# Editing a nanobody against CheW

The target is the chemotaxis protein CheW from Ectothiorhodospira, a member of a family that couples bacterial chemoreceptors to their kinase.

Target sequence: MNLVKSHDTHQESGEDNADALSQYLSFQIKGESYAIGILSIREIIQYGRVTSVPMMPDFIHGVINLRGAVVPVIDLARRFGKSATQINRRTCVVLIELPNEGGENETQLLGLLVDTVNEVVDIPPEAVLPPPAFGSRIRSDFILGMGKLADDFIIVLNVPRILSRGDMEWVNQLDHSALKADAN

Starting nanobody: QVQLVESGGGLVQAGGSLRLSCAASGATFSELSFTWFRQAPGKEREFVAAVSSDGGFTTYLPSVKGRFTISRDNAKNTVYLQMSSLKPEDTAVYYCGGDEYGSISLGPNPDYWGQGTQVTVSS

Computed backbone of the complex, before any changes:
């Protein structure tokens, strides 16, 4: 039998999984709109209690204690080579989950500091166009593609590429060190 | 203990309207944010609409934007989902989720869950 019953996506939840793959959270960094796939996003947190950690790269804003977990917060504006995010009432932390390459089947929680969160938008996969060859105001490896919206384009971020392996290793070490220092 | 109780579900013809309610108790209501989720048969639970604790931020699943409105009434400790122009694909069990600490869940992992209310839209 050359027919695979798992290809019965016509009658299974596969179609709804494809719908979720087309959904993105839109947000702003320094007046420009960006998007991240909603499946990577756990929650949106209003900016609040953040613990500064000394001797950090400028794109590390600090850490938060989220229900017992230490979560590093990345200032995306600084990561993009812009001035630091200005904190106000609309400032949010977008909490994302990344695979932990440490091989423990755990995920790494990471907060992305953004100027404001806009909305959830639908961008079908065919409407995500290749990144521009030039003229990008941020590094091209941060860009998954250009999402076509009815009136405009939006930069779809390549979330795993925002931090390098070295950055992730450093961030993981920070989590443990910050917790021990606070405990003393 | 925070408790969330949904009500207002039922059977409605396509094009009709329903108003779901989520009554909250056991916490300071004004400190909670709320998210409506739904789960159709054979599908995963999906985000529908969310409202922040101060009411200043709302967001919607794109397929319901313009048809559904989330709101909160702090005097009644109740969150609403006003649903209009209902379609058969809106048929699902609708769940209220609540979060503390300024969090707004877009994934199906809020701090608190209600037990759900059935909405059925007939053609």
């Amino acid at each position: 039998m050359n027919l695979v019953k798992s290809h019965d996506t016509h009658q299974e939840s596969g179609e709804d999984n494809a719908d979720a793959l087309s959904q993105y959270l839109s947000f702003q960094i320094k007046g420009e709109s960006y998007a991240i796939g909603i499946l990577s996003i756990r929650e949106i947190i209003q900016y609040g209690r953040v613990t500064s950690v000394p001797m950090m790269p400028d794109f590390i804003h600090g850490v938060i204690n989220l229900r017992g977990a230490v979560v590093p917060v990345i200032d995306l504006a600084r990561r993009f080579g812009k001035s630091a995010t200005q904190i106000n009432r609309r400032t949010c932390v977008v909490l994302i989950e990344l695979p932990n390459e440490g091989g423990e089947n755990e995920t790494q929680l990471l907060g992305l500091l953004v100027d404001t969160v806009n909305e959830v938008v639908d961008i079908p996969p065919e409407a995500v166009l290749p990144p521009p060859a030039f003229g990008s105001r941020i590094r091209s490896d941060f860009i998954l593609g250009m999402g076509k919206l009815a009136d405009d384009f939006i930069i779809v971020l390549n979330v795993p590429r925002i931090l390098s392996r070295g950055d992730m290793e450093w961030v993981n070490q920070l989590d443990h060190s910050a917790l021990k220092a606070d405990a003393n | 203990q925070v408790q969330l109780v949904e009500s207002g579900g039922g059977l409605v013809q396509a094009g009709g309207s329903l108003r779901l309610s989520c009554a909250a108790s056991g916490a300071t209501f004004s400190e909670l944010s709320f998210t409506w989720f739904r789960q159709a048969p054979g599908k995963e639970r999906e985000f529908v609409a969310a409202v922040s604790s101060d009411g200043g931020f709302t967001t919607y699943l794109p397929s319901v934007k313009g048809r559904f409105t989330i709101s909160r009434d702090n005097a009644k400790n109740t969150v609403y989902l006003q649903m209009s122009s209902l379609k058969p694909e809106d048929t699902a069990v609708y769940y209220c989720g609540g979060d503390e600490y300024g969090s707004i869940s877009l994934g199906p992992n809020p701090d608190y869950w209600g037990q759900g209310t059935q909405v059925t839209v007939s053609s």

The site centres on CheW's strand residues Arg42 to Gln46, with Ile38, Arg67 and the stretch from Val117 to Asp122 nearby. The nanobody's CDR3 loop pairs with that strand through backbone hydrogen bonds, while CDR2 and framework residues cover the area around CheW Val120. Numbering is sequential along each chain and follows no antibody scheme.

All structures and outcomes here are computed, and none has been confirmed by experiment. Each design is compared with the parent sequence, the best one so far.

## Design 1: p.Ile104Thr + p.Leu106Ala

With p.Ile104Thr + p.Leu106Ala, predicted binding is much weaker. In the parent sequence, these CDR3 residues bond to the backbones of CheW Ile44 and Arg42, and Leu106 rests against CheW Ile38 and Ile44. The variant cannot be placed reliably, perhaps because both side chains lose hydrophobic bulk.

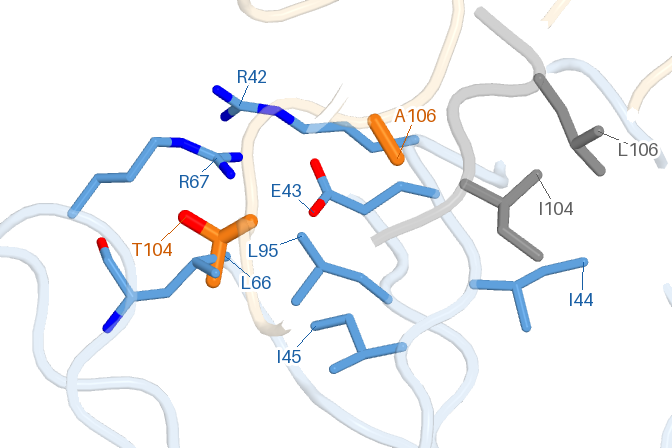
The edits p.Ile104Thr + p.Leu106Ala are overlaid on the parent pose, with old side chains gray, new ones orange and CheW residues, including Arg42 and Ile44, blue. These views use one predicted model apiece and draw its polar contacts as dashes; the description keeps to bonds found in a majority of the models.

## Design 2: p.Ile104His + p.Asp111Tyr

Predicted binding is far weaker after p.Ile104His + p.Asp111Tyr. Histidine puts a polar ring into the paired segment of CDR3, and tyrosine removes the charge that bridges to CheW Arg67. No dependable pose emerges to separate these effects.

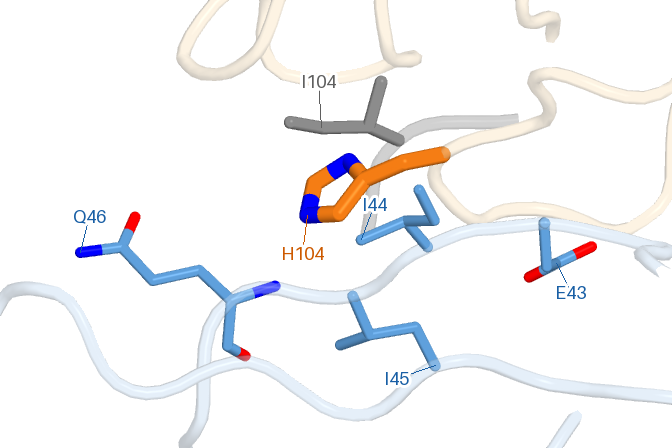
The edit p.Ile104His appears with CheW Glu43 to Gln46.

## Design 3: p.Leu106Ile + p.Pro110Ala

The pair p.Leu106Ile + p.Pro110Ala makes predicted binding much weaker, leaving the pose uncertain. Isoleucine keeps the hydrophobic character facing CheW Ile38, and binder Pro110 has no lasting target contact, so the contacts offer little explanation. Proline may help shape CDR3.

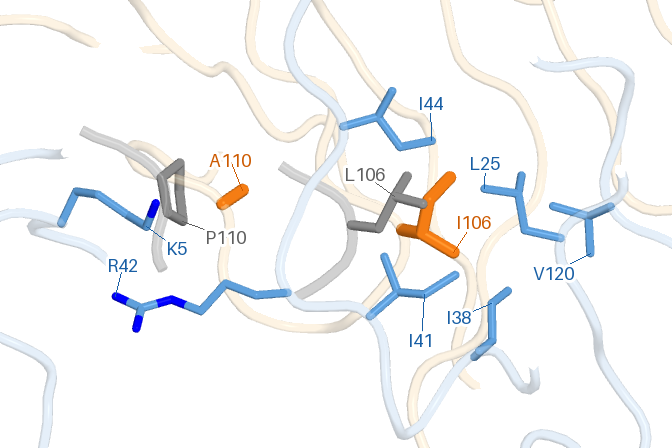
CheW Ile38, Ile41 and Ile44 accompany p.Leu106Ile + p.Pro110Ala.

## Design 4: p.Gly102Asn + p.Gly107Ala

With p.Gly102Asn + p.Gly107Ala, predicted binding is stronger, and both edits enter the parent sequence. Binder position 102 keeps its backbone bond to CheW Gln46. Where Gly107 only grazes CheW Ile41 and Arg42, Ala107 lies against Arg42 and bonds to its backbone. Alanine is less flexible than glycine and may steady the pairing, although neither edit is tested alone.

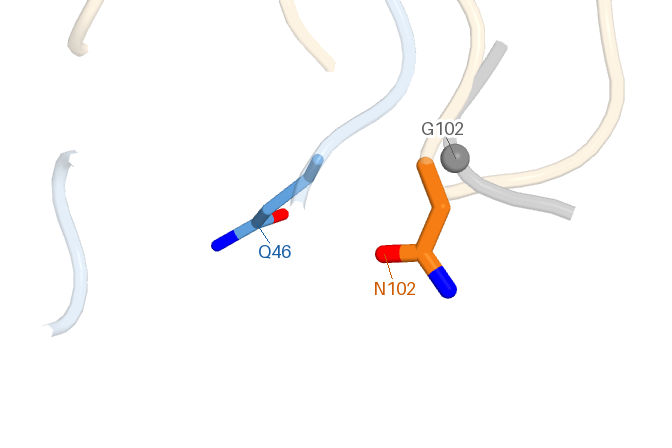
The edit p.Gly102Asn is drawn beside CheW Gln46.

## Design 5: p.Asn102Gln + p.Ser105Asn

Combining p.Asn102Gln + p.Ser105Asn gives much weaker predicted binding. One edit lengthens the residue bonded to CheW Gln46, and the other enlarges a serine that brushes CheW Arg42 and Glu43. Without a trustworthy pose, the cause is unclear.

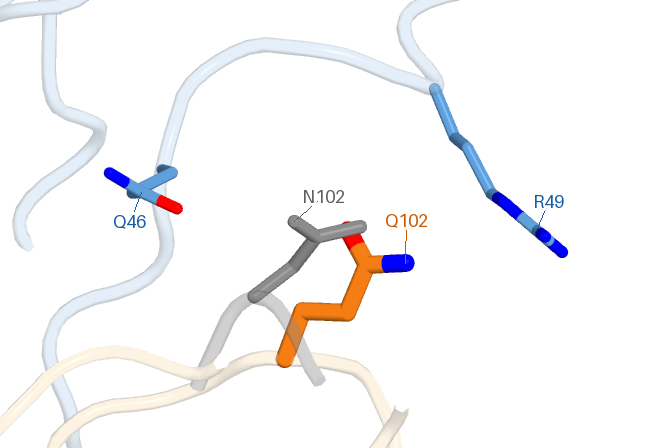
CheW Gln46 and Arg49 are shown with p.Asn102Gln.

## Design 6: p.Ser105Val + p.Asn109Arg

Predicted binding is weaker with p.Ser105Val + p.Asn109Arg. Binder Val105, like serine, hardly meets the target. Arg109 gains a salt bridge to CheW Glu97 but brings positive charge near CheW Arg42, which asparagine only skims. Repulsion may outweigh the new attraction.

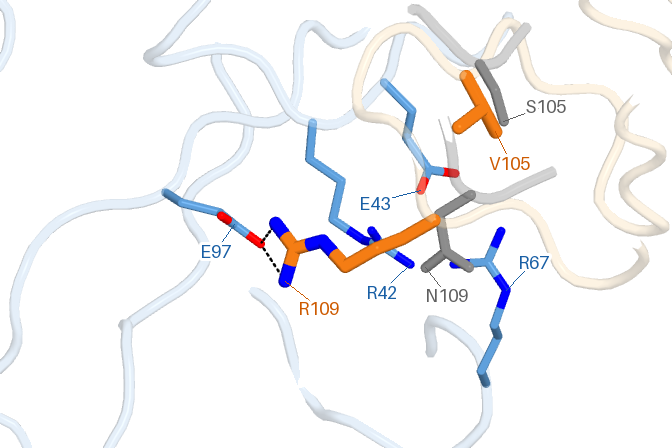
The edits p.Ser105Val + p.Asn109Arg appear with CheW Arg42, Glu43 and Glu97.

## Design 7: p.Phe57Leu + p.Ser103Trp

After p.Phe57Leu + p.Ser103Trp, predicted binding is far weaker and the complex is poorly defined. In the parent sequence, Phe57 of CDR2 covers CheW Ile44 and Val117, while Ser103 hydrogen-bonds to CheW Glu43. Either losing the phenyl ring or accommodating a rigid indole could be costly.

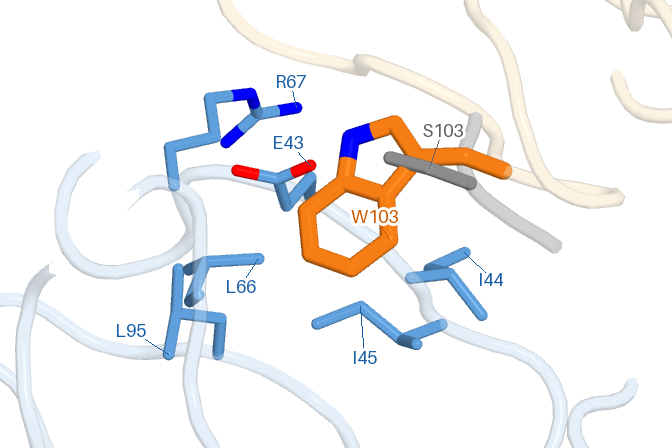
The edit p.Ser103Trp is overlaid on the parent pose near CheW Glu43, Ile45 and Arg67.

## Design 8: p.Asn102Ser + p.Ser103Val

The edits p.Asn102Ser + p.Ser103Val yield weaker predicted binding. Binder Ser102 gives up the backbone bond to CheW Gln46 and takes over hydrogen bonding to Glu43. Binder Val103 now pairs with CheW Ile44 and touches Ile45 and Gln46. The loop seems to slip along the strand, and binder Phe57 and Leu106 both lose their packing against CheW Ile44.

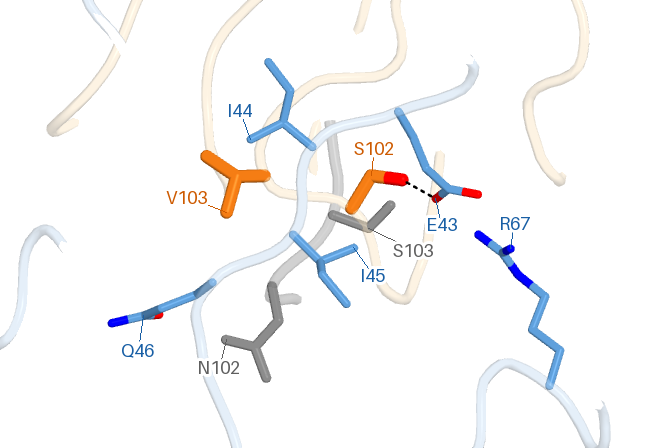
CheW Glu43 to Gln46 are drawn with p.Asn102Ser + p.Ser103Val.

## Design 9: p.Thr58His + p.Leu106Asp

Predicted binding becomes much weaker with p.Thr58His + p.Leu106Asp, and no reliable arrangement is found. Thr58 in CDR2 has no consistent contact to lose. Asp106 would put a charge where leucine meets CheW Ile44, a plausible penalty because burying a carboxylate strips away its water.

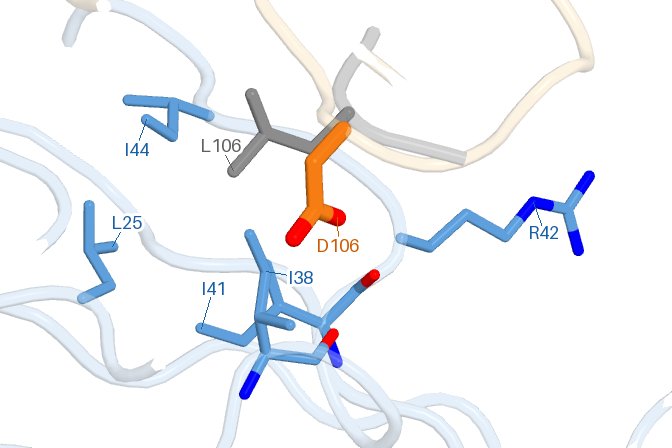
The edit p.Leu106Asp is overlaid on the parent pose among CheW Ile38, Ile41 and Ile44.

## Design 10: p.Asn102Gly + p.Leu106Ile

The pair p.Asn102Gly + p.Leu106Ile makes predicted binding stronger and is carried forward. Both positions keep their backbone bonds, and binder Ile106 reaches CheW Ile38 and Ile41 as well as Ile44. Its branched shape may fit this hydrophobic patch better. The loss in design 3 could therefore reflect p.Pro110Ala or the absence of binder Ala107.

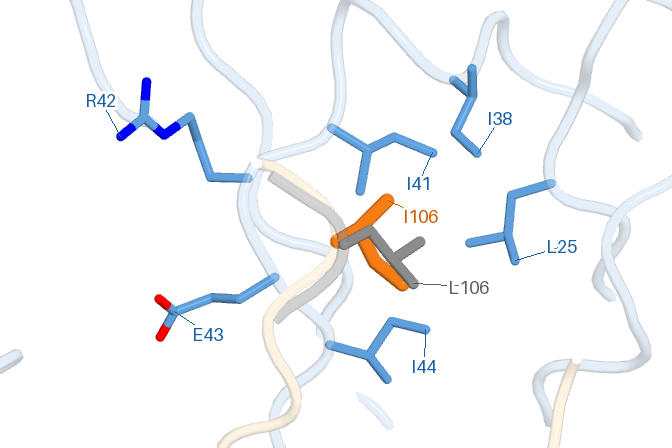
CheW Ile38, Ile41 and Ile44 are shown around p.Leu106Ile.

## Design 11: p.Ser105Tyr + p.Asn109Glu

With p.Ser105Tyr + p.Asn109Glu, predicted binding is far weaker. Both original residues make only glancing contact with CheW Arg42. Glutamate might be expected to attract that arginine, but the variant has no convincing pose, and the contacts leave the loss unexplained.

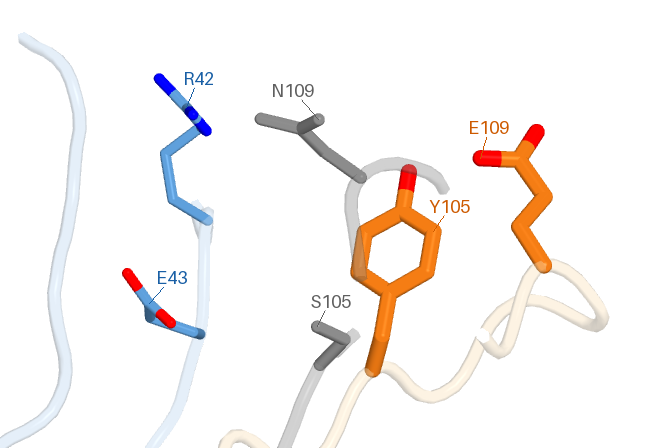
The edits p.Ser105Tyr + p.Asn109Glu appear with CheW Arg42 and Glu43.

## Design 12: p.Ile106Val + p.Asn109Trp

Introducing p.Ile106Val + p.Asn109Trp leaves predicted binding much weaker and the placement doubtful. Valine, one carbon smaller, may underfill the patch at CheW Ile38, Ile41 and Ile44, while tryptophan may crowd CheW Arg42.

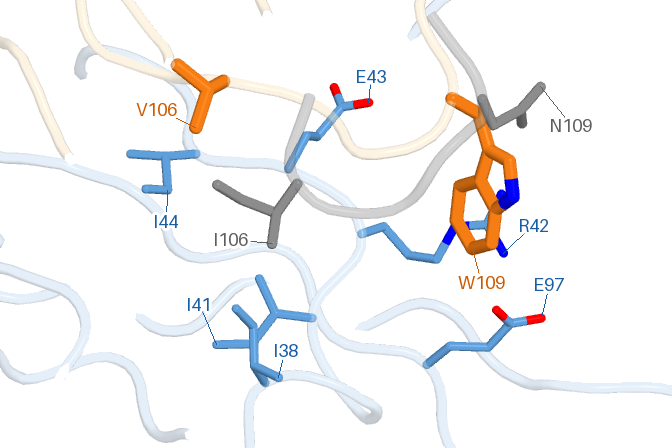
The edits p.Ile106Val + p.Asn109Trp are overlaid on the parent pose with CheW Ile38, Arg42 and Ile44.

## Design 13: p.Thr59Arg + p.Ile104Val

Predicted binding is far weaker for p.Thr59Arg + p.Ile104Val. Arginine replaces a compact CDR2 residue that hydrogen-bonds to the backbone of CheW Val120, and valine trims the residue paired with CheW Ile44. The pose is unresolved, and either edit could be responsible.

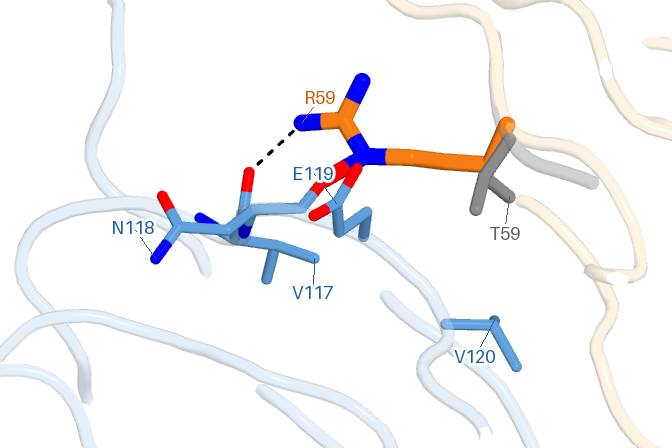
CheW Val117 to Val120 accompany p.Thr59Arg.

## Design 14: p.Thr59Ile + p.Ser103Arg

Together, p.Thr59Ile + p.Ser103Arg give stronger predicted binding and join the parent sequence. Binder Ile59 trades a hydrogen bond for packing against CheW Glu119 and Val120. Binder Arg103 replaces serine's hydrogen bond to CheW Glu43 with a salt bridge and lies along Glu43 and Ile45. These combined gains apparently outweigh its closeness to the positive CheW Arg67.

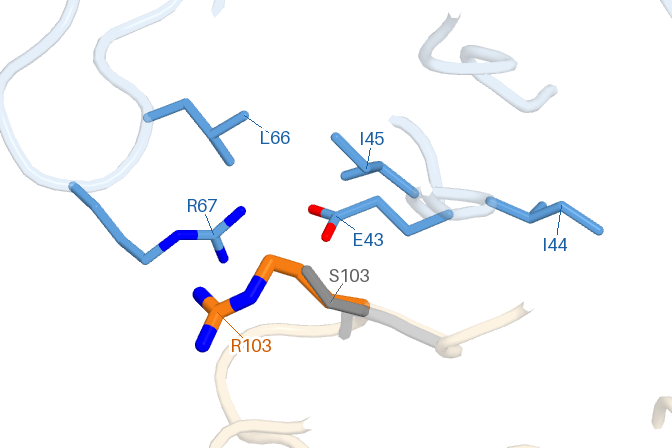
The edit p.Ser103Arg is drawn with CheW Glu43, Ile45 and Arg67.

## Design 15: p.Ser53Arg + p.Phe57Asn

The CDR2 edits p.Ser53Arg + p.Phe57Asn make predicted binding much weaker. Binder Arg53 turns a faint contact with CheW Gln46 into a hydrogen bond, but Asn57 loses the ring's contact with CheW Val117. Binder Ile106 also loses its backbone bond to CheW Arg42, suggesting that the disturbance spreads to CDR3.

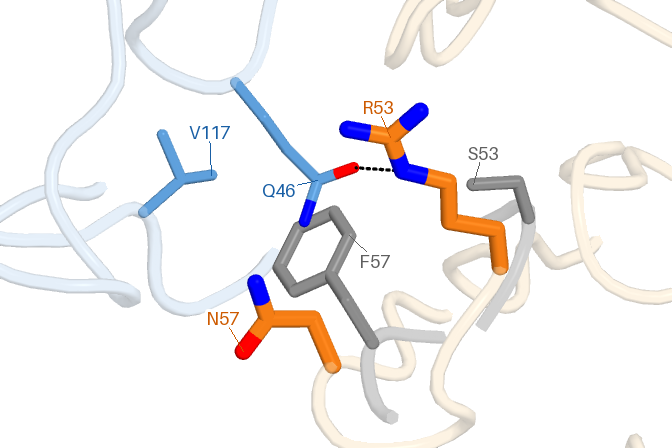
CheW Gln46 and Val117 are shown with p.Ser53Arg + p.Phe57Asn.

## Design 16: p.Gly102Asn + p.Asp111Leu

After p.Gly102Asn + p.Asp111Leu, predicted binding is essentially unchanged, so the parent sequence stays. Binder Asn102 adds packing and a hydrogen bond at CheW Gln46, while Leu111 drops a now marginal contact with CheW Arg67. The effects may be small or may cancel.

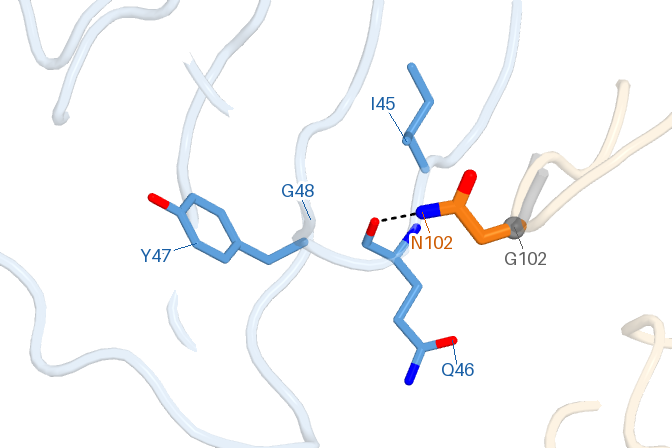
The edit p.Gly102Asn appears beside CheW Ile45 to Gly48.

## Design 17: p.Phe57Asp + p.Ala107Pro

Predicted binding is much weaker with p.Phe57Asp + p.Ala107Pro, and no credible pose remains. Aspartate offers a charge to the hydrophobic CheW Val117. Proline lacks a backbone amide hydrogen and may disrupt pairing with CheW Arg42.

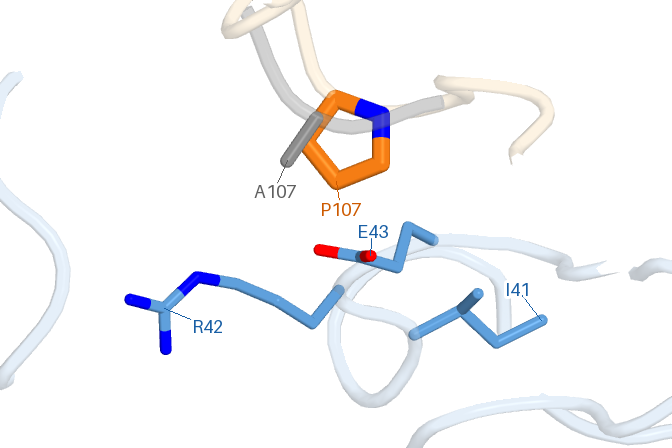
CheW Ile41, Arg42 and Glu43 are drawn with p.Ala107Pro.

## The final design: p.Thr59Ile + p.Ser103Arg + p.Leu106Ile + p.Gly107Ala

Design 14 is the best overall, with a confidently modelled interface and much stronger predicted binding than the starting nanobody.

Final sequence: QVQLVESGGGLVQAGGSLRLSCAASGATFSELSFTWFRQAPGKEREFVAAVSSDGGFTIYLPSVKGRFTISRDNAKNTVYLQMSSLKPEDTAVYYCGGDEYGRISIAPNPDYWGQGTQVTVSS

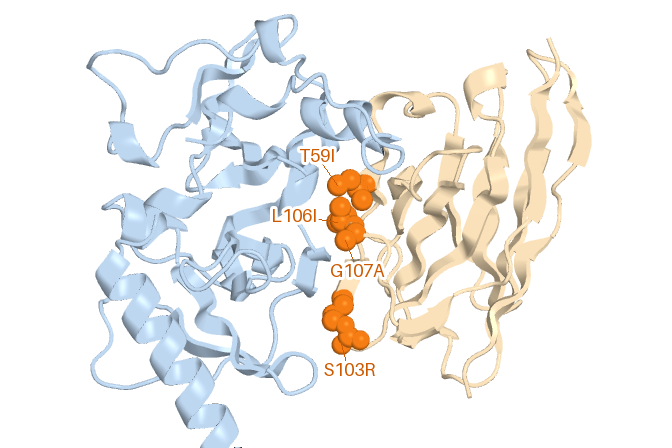
The final complex shows CheW in pale blue and the nanobody in pale orange, with side chains changed from the start as orange spheres.

## What CheW wants from a binder

The predictions favor a CDR3 whose backbone pairs with CheW Gln46, Ile44 and Arg42 through binder positions 102, 104, 106 and 107. The preferred residues are glycine or asparagine at 102, arginine at 103 facing CheW Glu43, isoleucine at 104 and 106, and alanine at 107. On the neighbouring surface, they favor aromatic Phe57 against CheW Val117 and hydrophobic Ile59 against CheW Val120. The framework adds Pro62 against CheW Val120 to Asp122 and a salt bridge from Lys65 to CheW Glu119.

The predictions disfavor designs that shrink or charge binder position 106, replace Phe57 or Ile104, enlarge Ser105 or Asn109, or put proline at 107. Because every design changes two residues, these single-position preferences remain inferences.